The site on this EthD domain-containing protein posed a mixed chemical problem: nonpolar side chains on helix and strand lay beside loops carrying charges and exposed backbone. An antibody Fv had to cover the former without stranding the polar groups of the latter. All structures and effects reported here were computed by prediction, and none was measured.

Target sequence: MPAIITVAYPRPSGEVKFDLQYYLDKHMPLVSKTWGPSGLKSWTITEHSEGPYVIQAILQWESAGAFGTAAATEGGKEIFADVPNFTDLQPIVLTGEVKGTWSA

Starting Fv, numbered sequentially along each chain: VH: QVQLQQSGPRLVRPSQTLSLTCAISGDSVTSSAAAWSWIRQSPSRGLEWLGRTQYFYDWKNEYAVSVKSRITVNPDTSRNQFTLQLNSVTPEDTALYYCARETRAFLFSGFDYWGQGTLVTVSS VL: QSALTQPASVSGSPGQSITISCTGTSSDVGYSPQVTWYQQHPDKAPKVLLYYVSVRASGVSSRFSGSKSGNTASLTISGLQAEDQADYHCSSPVNQDTLVFGGGTKLTVL

Co-folded model of the target and the binder:
């Protein structure tokens, strides 16, 4: 079953410290290289000017199982170990099975 | 191997300041992958997170609302340690005090290394 | 920031299953997937048991499992053993900046 993995960075009470340029130029290319062969199909990054999250990554995967397996490898550990290089925010990860789609 | 070694007095008089030190080996107090917290434990309240100091480009401190007016957590980069200072203590501050490393990893948010604990008694 | 509610004590016999609850609010347990459970033996610091509601820490037996529904997280221990006798604590972030623990549960193996 196809899955969407959401990685979201909660908005802190104080100053937001998030290096978006590093994230787009270094972190997300690492994600593509590491997880593309493992079932990652696409990613989309949004920046939110208000609300409970400041940055959101939407990752389309072959399945939730493919993500779980890939995240547990040394490559997955490397990806999450990179987070302190661009933010002090603690991301959350939500896993969802796709239950419907529509395209124009 | 990360180890946290606590030091400080075990007896403090009411209205005085409780001061404890946590020395870090096997990691750096300036590590951007970690935050450095104080937690206390008492029979009446269980575990209670008090506050943290964390380095990311600059130092950031966060404190529990219950103690925010009385607490300071300070890093000491030259000695690779961090301290707790809790002002104006009362007997209700009697507890077993721990320092701990709060670390980030895939899905993990929690305290993976703890100091040995220091039982601090506040009494006259 | 209120403590999370856990039963003060739970008991069971060897081989049985027991469940320890951890109830918070929509601002902590109900909001965050980052519920962590700690095991604490007498005179020892707490040790991570489960994190992210249900993920076992390295070396933790598969007898330990976790779940969450609404504002309540649960730790289940199957095949109860004498060494499981300990205090169990849950925690949850309240927001990005702060966190709270539960009051703790003393598990007795009879």
């Amino acid at each position: 079953m196809p899955a969407i993995i959401t990685v979201a960075y909660p908005r802190p009470s104080g100053e937001v410290k998030f290096d978006l340029q590093y994230y787009l130029d270094k972190h997300m290319p690492l994600v593509s290289k590491t997880w593309g062969p493992s079932g990652l199909k696409s990613w989309t990054i949004t920046e939110h000017s208000e609300g409970p999250y400041v940055i959101q990554a939407i990752l389309q995967w072959e399945s939730a199982g493919a993500f779980g397996t890939a995240a547990a490898t040394e490559g997955g550990k490397e990806i999450f170990a990179d987070v302190p290089n661009f933010t002090d925010l603690q991301p959350i990860v939500l896993t969802g099975e796709v239950k419907g789609t529509w395209s124009a | 191997q990360v180890q946290l070694q606590q030091s400080g007095p075990r007896l403090v008089r009411p209205s005085q300041t409780l001061s404890l030190t946590c020395a870090i080996s096997g990691d750096s107090v300036t590590s951007s992958a970690a935050a450095w917290s104080w937690i206390r434990q008492s029979p009446s309240r269980g575990l209670e997170w008090l506050g943290r100091t964390q380095y990311f480009y600059d130092w950031k401190n966060e404190y529990a609302v219950s103690v925010k007016s009385r607490i300071t957590v300070n890093p000491d980069t030259s000695r690779n340690q961090f301290t707790l200072q809790l002002n104006s203590v009362t007997p209700e501050d009697t507890a077993l005090y721990y320092c701990a490393r709060e670390t980030r990893a895939f899905l993990f948010s929690g305290f993976d290394y703890w100091g040995q604990g220091t039982l601090v008694t506040v009494s006259s | 920031q209120s403590a999370l509610t856990q039963p003060a004590s739970v008991s069971g016999s060897p081989g049985q299953s027991i469940t320890i609850s951890c109830t918070g609010t929509s601002s902590d347990v109900g909001y965050s997937p980052q519920v962590t459970w700690y095991q604490q033996h007498p005179d020892k610091a707490p040790k991570v048991l489960l994190y992210y509601v249900s993920v076992r820490a390295s070396g933790v037996s598969s007898r330990f499992s976790g779940s969450k529904s609404g504002n309540t997280a649960s730790l289940t221990i199957s095949g109860l053993q004498a060494e499981d006798q300990a205090d169990y604590h849950c925690s949850s972030p309240v927001n990005q900046d702060t966190l709270v623990f539960g009051g703790g549960t003393k598990l007795t193996v009879l």

Each variant was built on and compared with the best design so far, termed the parent.

For the heavy-chain F106G/light-chain P33N variant, predicted affinity fell. In the parent, Phe106 of CDR-H3 lay against target Phe67, Ala71 and Phe80, and Pro33 of CDR-L1 against target Ile92. Both replacements removed nonpolar surface, but the variant could not be placed reliably, so its contacts were unknown.

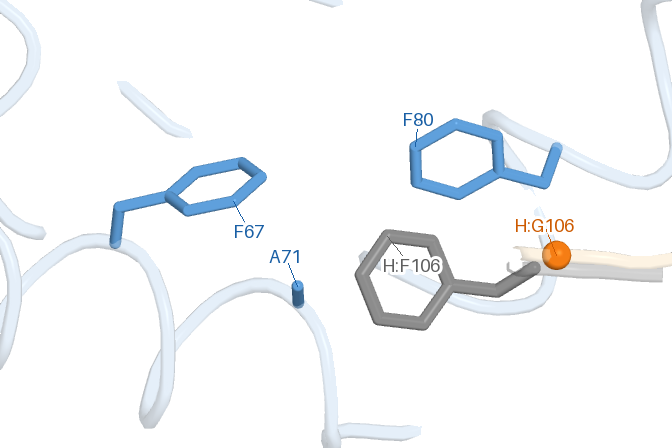
Heavy-chain F106G overlaid on the parent pose, with the old side chain gray, the new residue orange, and target Phe67, Ala71 and Phe80 blue. Dashes in these pictures mark polar contacts in a single prediction; the text follows the consensus of the predictions, so the two can differ.

Taken as a pair, heavy-chain F106Y/light-chain Y52F appeared to disfavor modelled binding. A hydroxyl was added to the heavy-chain ring facing target Phe80 and removed from CDR-L2 Tyr52, which had hydrogen-bonded to the backbone of target Val93. Either could have been costly, and no dependable structure distinguished them.

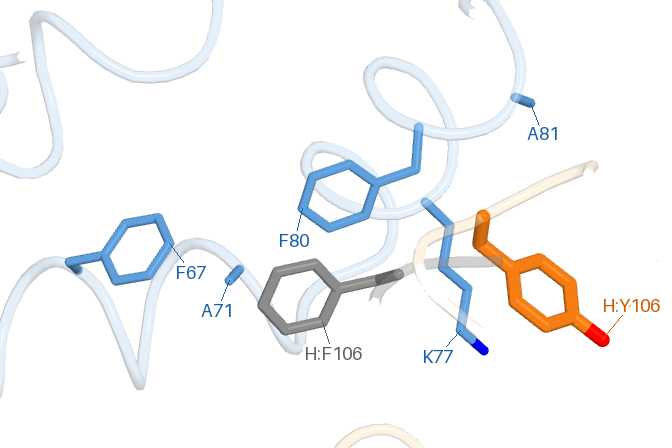
Heavy-chain F106Y with target Phe67, Ala71 and Phe80.

The outcome of heavy-chain F106Y with light-chain Q96D/D97T was a predicted loss of binding. In CDR-L3, Gln96 had rested on target Pro10, Pro12 and Leu89, while Asp97 hydrogen-bonded to target Ser13. Moving the carboxylate toward nonpolar residues may have hurt, although the new arrangement was uncertain.

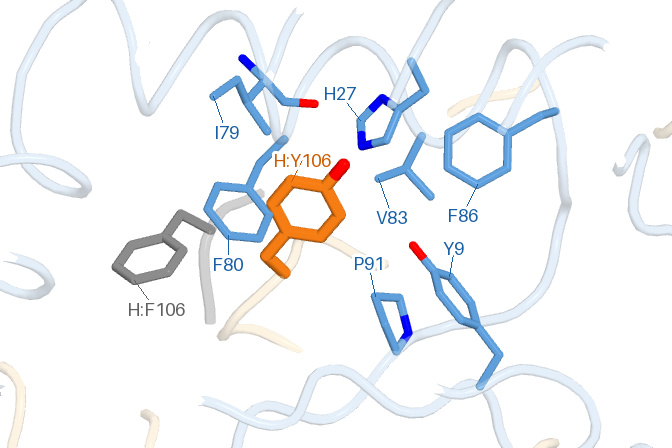
Heavy-chain F106Y on the parent pose, with target Phe80, Val83 and Pro91.

Heavy-chain S32I/Q54K/F108H was predicted to give a poorer binder than the parent. Ser32 and Gln54 had only grazed target Pro84 and Asp88, respectively, and Phe108 had bonded to target Gln90 through its backbone. With the variant's position unresolved, these contacts did not explain the loss.

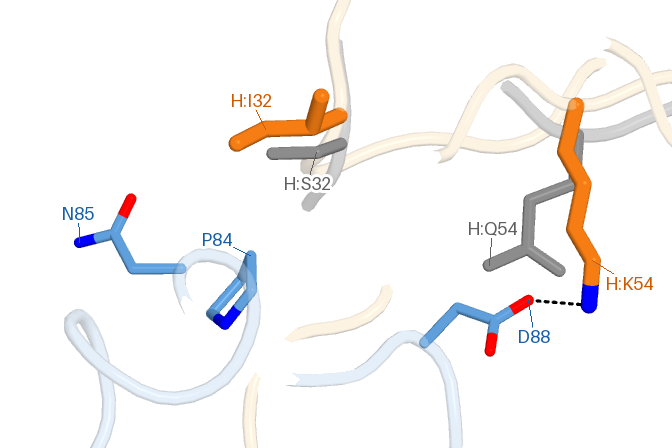
Heavy-chain S32I/Q54K with target Pro84, Asn85 and Asp88.

With heavy-chain F56L/R104L/L107F, the binder was expected to hold the target less firmly. Phe56 of CDR-H2 had covered target Lys17 and the loop from Pro84 to Asp88, Arg104 had hydrogen-bonded to target Asp88 and Gln90, and Leu107 had touched target Val93. No credible complex emerged, but leucine could reproduce neither a broad ring nor arginine's hydrogen bonds.

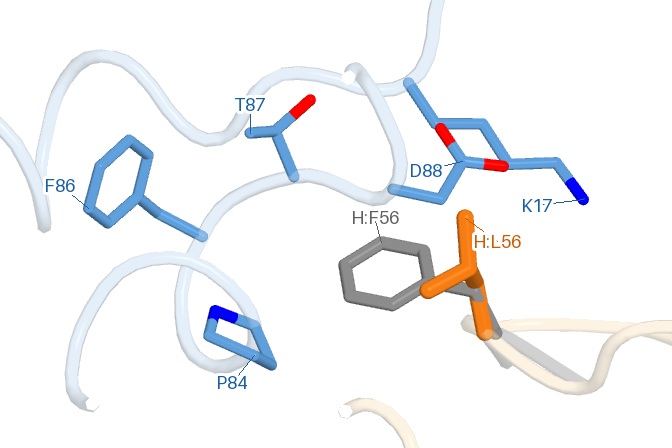
Heavy-chain F56L on the parent pose, with target Lys17, Pro84 and Asp88.

For heavy-chain F56N/F106I with light-chain Q96W, computed affinity dropped. The heavy chain gave up rings that had met target Pro84 and Phe80, while a bulky indole replaced the glutamine beside target Pro10. A poorer shape match was plausible, though the binding mode remained undefined.

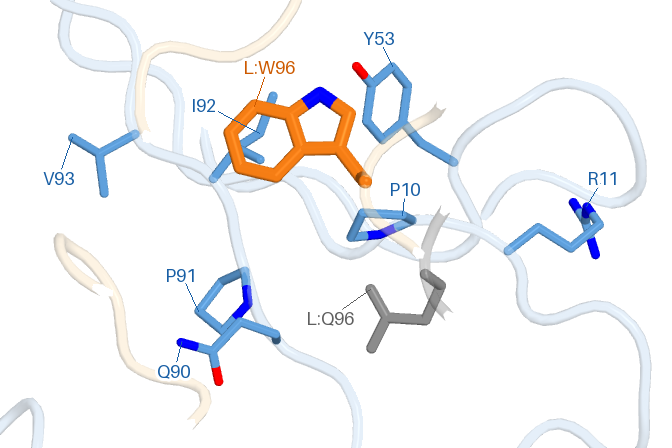
Light-chain Q96W on the parent pose, with target Pro10, Gln90 and Ile92.

Taken together, heavy-chain D58S/R104G appeared to weaken predicted binding. Asp58 had scarcely reached target Lys17, whereas Arg104 had engaged target Asp88 and Gln90 closely. Removal of the arginine side chain was thus the likelier cause, with no trustworthy structure to confirm it.

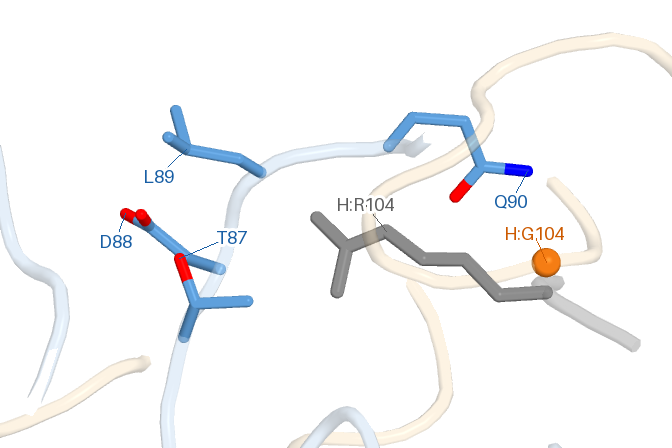
Heavy-chain R104G on the parent pose, with target Asp88 and Gln90.

The outcome of heavy-chain Q54R/F106G/F108L was a large predicted gain in binding, and this variant became the parent. The binder shifted on the target. Arg54 formed a salt bridge with target Asp88, which glutamine had hardly reached. Gly106 exchanged ring packing for a backbone-to-backbone hydrogen bond with target Phe80, and Leu108 settled against target Lys77 and Phe80 in place of the earlier bond to Gln90.

Elsewhere, heavy-chain Tyr57 met target Lys17, light-chain Pro33 left target Ile92, and heavy-chain Asp58 and Lys60 approached like charges on target Glu15 and Lys17. Since F106G had also appeared in a losing variant, its value probably depended on context, perhaps with leucine taking over the helix surface that the ring vacated.

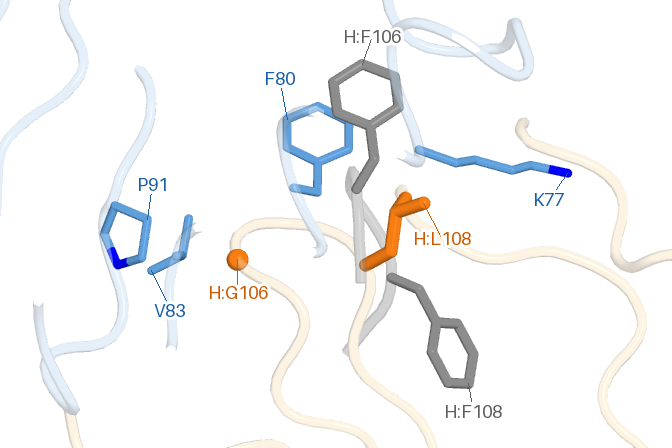
Heavy-chain F106G/F108L with target Lys77, Phe80, Val83 and Pro91, the earlier binder overlaid on the new pose.

Heavy-chain Y57Q/R104W was predicted to be on par with the parent, which was retained. Gln57 still lay against target Lys17, and Trp104, like arginine, bonded to the backbone of target Asp88 and rested on Gln90. Preserving these interactions apparently sufficed without a positive charge, even as heavy-chain Phe56 left target Pro84.

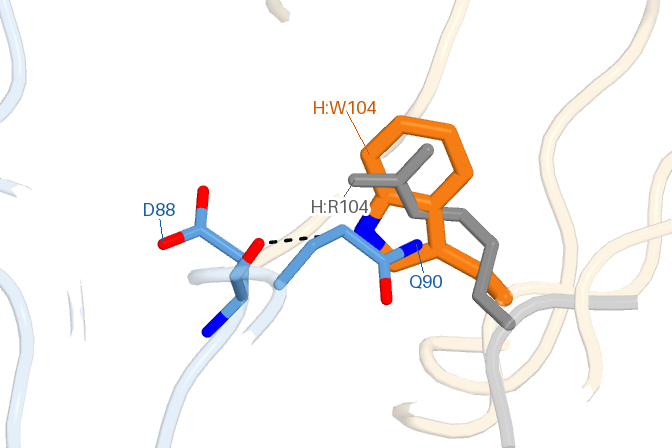
Heavy-chain R104W with target Asp88 and Gln90.

With heavy-chain S32G/R104N, the modelled binder held the target far less firmly and had no well-defined placement. Ser32 had merely brushed target Pro84. Asparagine may have been too short to inherit arginine's contacts with target Asp88 and Gln90, although glycine could also have loosened CDR-H1.

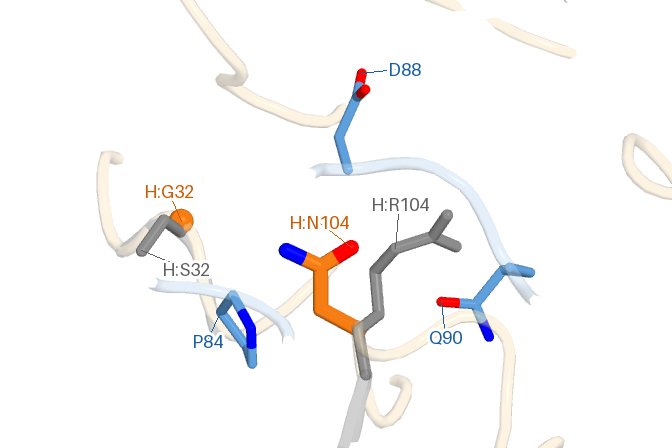
Heavy-chain S32G/R104N on the parent pose, with target Pro84, Asp88 and Gln90.

For the heavy-chain R104K/light-chain Q96Y variant, predicted affinity fell sharply. Lysine kept the charge near target Asp88 but lacked arginine's flat hydrogen-bonding head, and tyrosine added bulk where Gln96 had met target Pro10. The complex was too uncertain to apportion the loss.

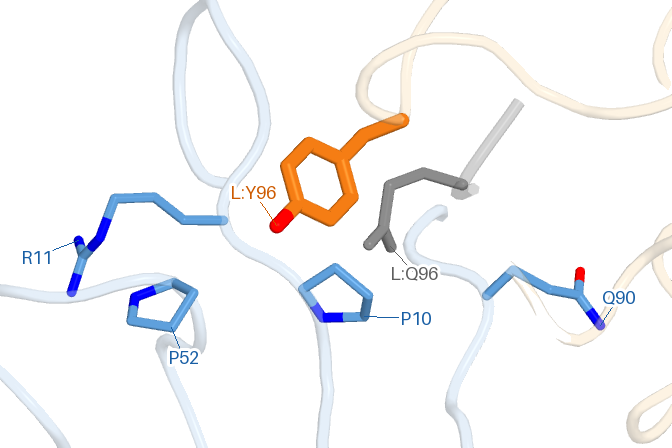
Light-chain Q96Y with target Pro10, Arg11 and Gln90.

Taken on its own, light-chain V55I appeared to favor computed binding, and it was carried forward. Valine in CDR-L2 had touched target Ala72, and isoleucine reached Ala71 as well. The extra carbon presumably covered this nonpolar helix face better, outweighing a lost contact between heavy-chain Leu107 and target Pro91.

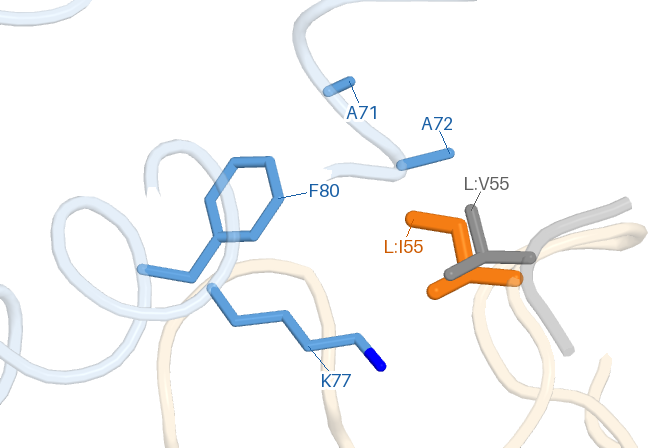
Light-chain V55I with target Ala71 and Ala72.

The outcome of heavy-chain R104I with light-chain Y31F/R56F was a large predicted loss of binding. Ile104 gave up the hydrogen bond to target Asp88 and only skimmed Gln90. In the light chain, Phe31 left target Ile92, and Phe56 lost the backbone bond to target Lys77. Heavy-chain Arg54 also traded its salt bridge for other contacts with target Asp88, suggesting a widespread disturbance.

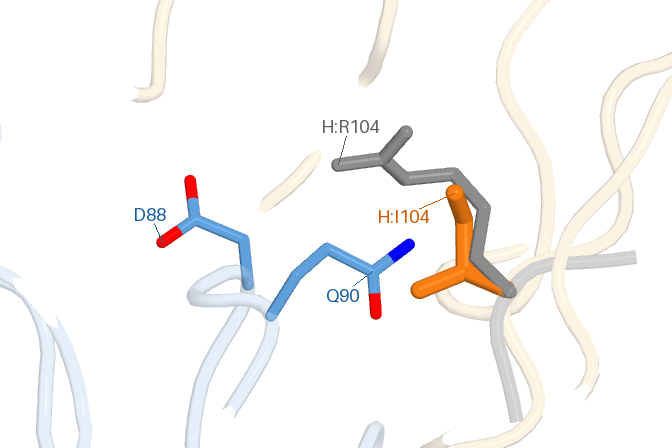
Heavy-chain R104I with target Asp88 and Gln90.

Light-chain Q34S was expected to bind about as well as the parent and was not adopted. The shorter serine lost glutamine's hydrogen bond to the backbone of target Pro91, and heavy-chain bonds to target Asp88 and Gln90 also disappeared. These bonds therefore seemed dispensable here.

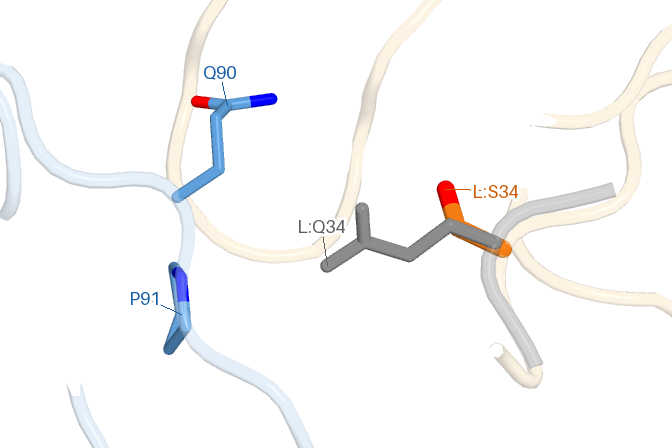
Light-chain Q34S with target Gln90 and Pro91.

With heavy-chain G106A, the modelled binder held the target about as firmly, and glycine was kept. Alanine nestled against target Phe80, Val83 and Pro91, which glycine had only grazed in this parent. A methyl group evidently fitted without adding appreciable benefit.

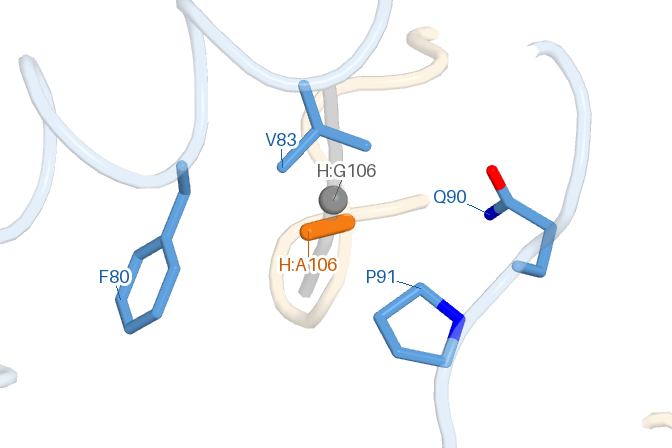
Heavy-chain G106A with target Phe80, Val83 and Pro91.

For the heavy-chain Y57R/L107F variant, computed affinity fell steeply. Arg57 lost tyrosine's packing against target Lys17 and brought a like charge toward it. Phe107 added target Pro91 to leucine's contacts with Phe80 and Val93, but heavy-chain Leu108 parted from target Lys77. Repulsion, crowding or both could have been responsible.

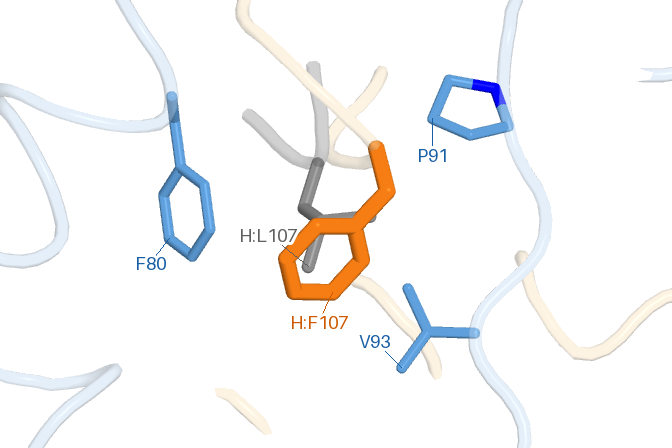
Heavy-chain L107F with target Phe80, Pro91 and Val93.

Taken as a pair, heavy-chain S32K/light-chain Y31D appeared to favor predicted binding, and the variant became the parent. The contacts did not account for this. Lys32, like serine, barely reached target Pro84, Asp31 abandoned tyrosine's contact with target Ile92, and heavy-chain Phe56 lost its backbone bond to target Lys17.

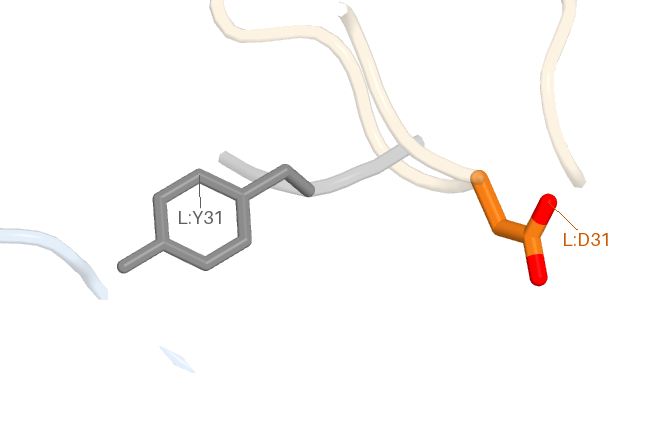
Light-chain Y31D, the earlier binder overlaid on the new pose, with no target residue near enough to draw.

The outcome of heavy-chain F56L/R104H with light-chain Q96P was a severe loss of predicted binding. Phe56 had covered target Lys17, Pro84, Thr87 and Asp88, and Arg104 had leaned on target Gln90, whose backbone was bonded by light-chain Gln96. Smaller side chains plausibly undermined this hold on the loops, but no reliable geometry was obtained.

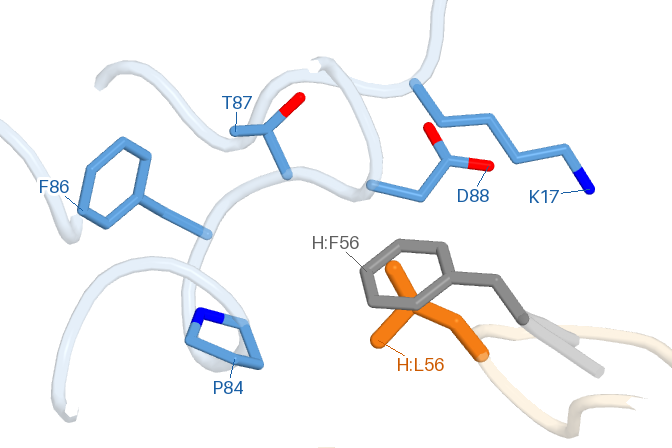
Heavy-chain F56L with target Lys17, Pro84, Thr87 and Asp88.

The best design overall combined heavy-chain S32K/Q54R/F106G/F108L with light-chain Y31D/V55I. It had a confidently modelled interface and was predicted to bind far better than the start.

Final sequence: VH: QVQLQQSGPRLVRPSQTLSLTCAISGDSVTSKAAAWSWIRQSPSRGLEWLGRTRYFYDWKNEYAVSVKSRITVNPDTSRNQFTLQLNSVTPEDTALYYCARETRAGLLSGFDYWGQGTLVTVSS VL: QSALTQPASVSGSPGQSITISCTGTSSDVGDSPQVTWYQQHPDKAPKVLLYYVSIRASGVSSRFSGSKSGNTASLTISGLQAEDQADYHCSSPVNQDTLVFGGGTKLTVL

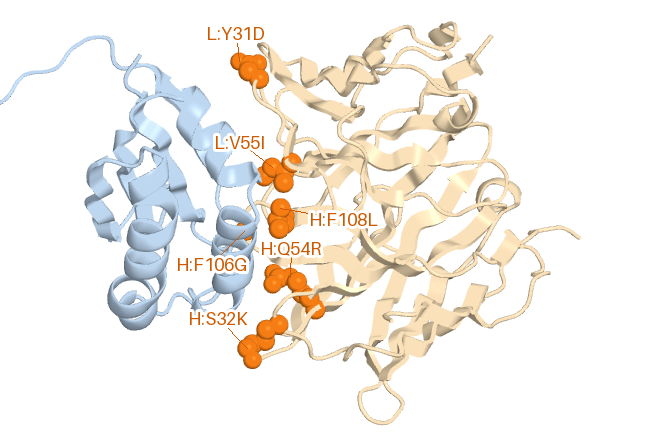
The final complex, with the target pale blue, the binder pale orange, and side chains differing from the start as orange spheres.

The predictions favored aliphatic cover for the target's helices and adjoining strand: heavy-chain Leu107 and Leu108 over target Lys77, Phe80 and Val93, and light-chain Ile55 over target Ala71 and Ala72. In that arrangement, glycine or alanine suited heavy-chain position 106. At the target's loops, they favored heavy-chain Arg54 paired with target Asp88, an aromatic ring at heavy-chain position 56, and light-chain Gln96 against target Pro10 and Gln90. Heavy-chain position 104 appeared to need a large, flat-ended hydrogen-bond donor, either arginine or tryptophan.

Changes to avoid were the other side chains tried at that position, replacement of heavy-chain Phe56 or light-chain Gln96, and a cation at heavy-chain position 57 combined with added bulk at 107. Only the Ile55 gain was isolated, so most of these preferences remained inferences from replacements made together.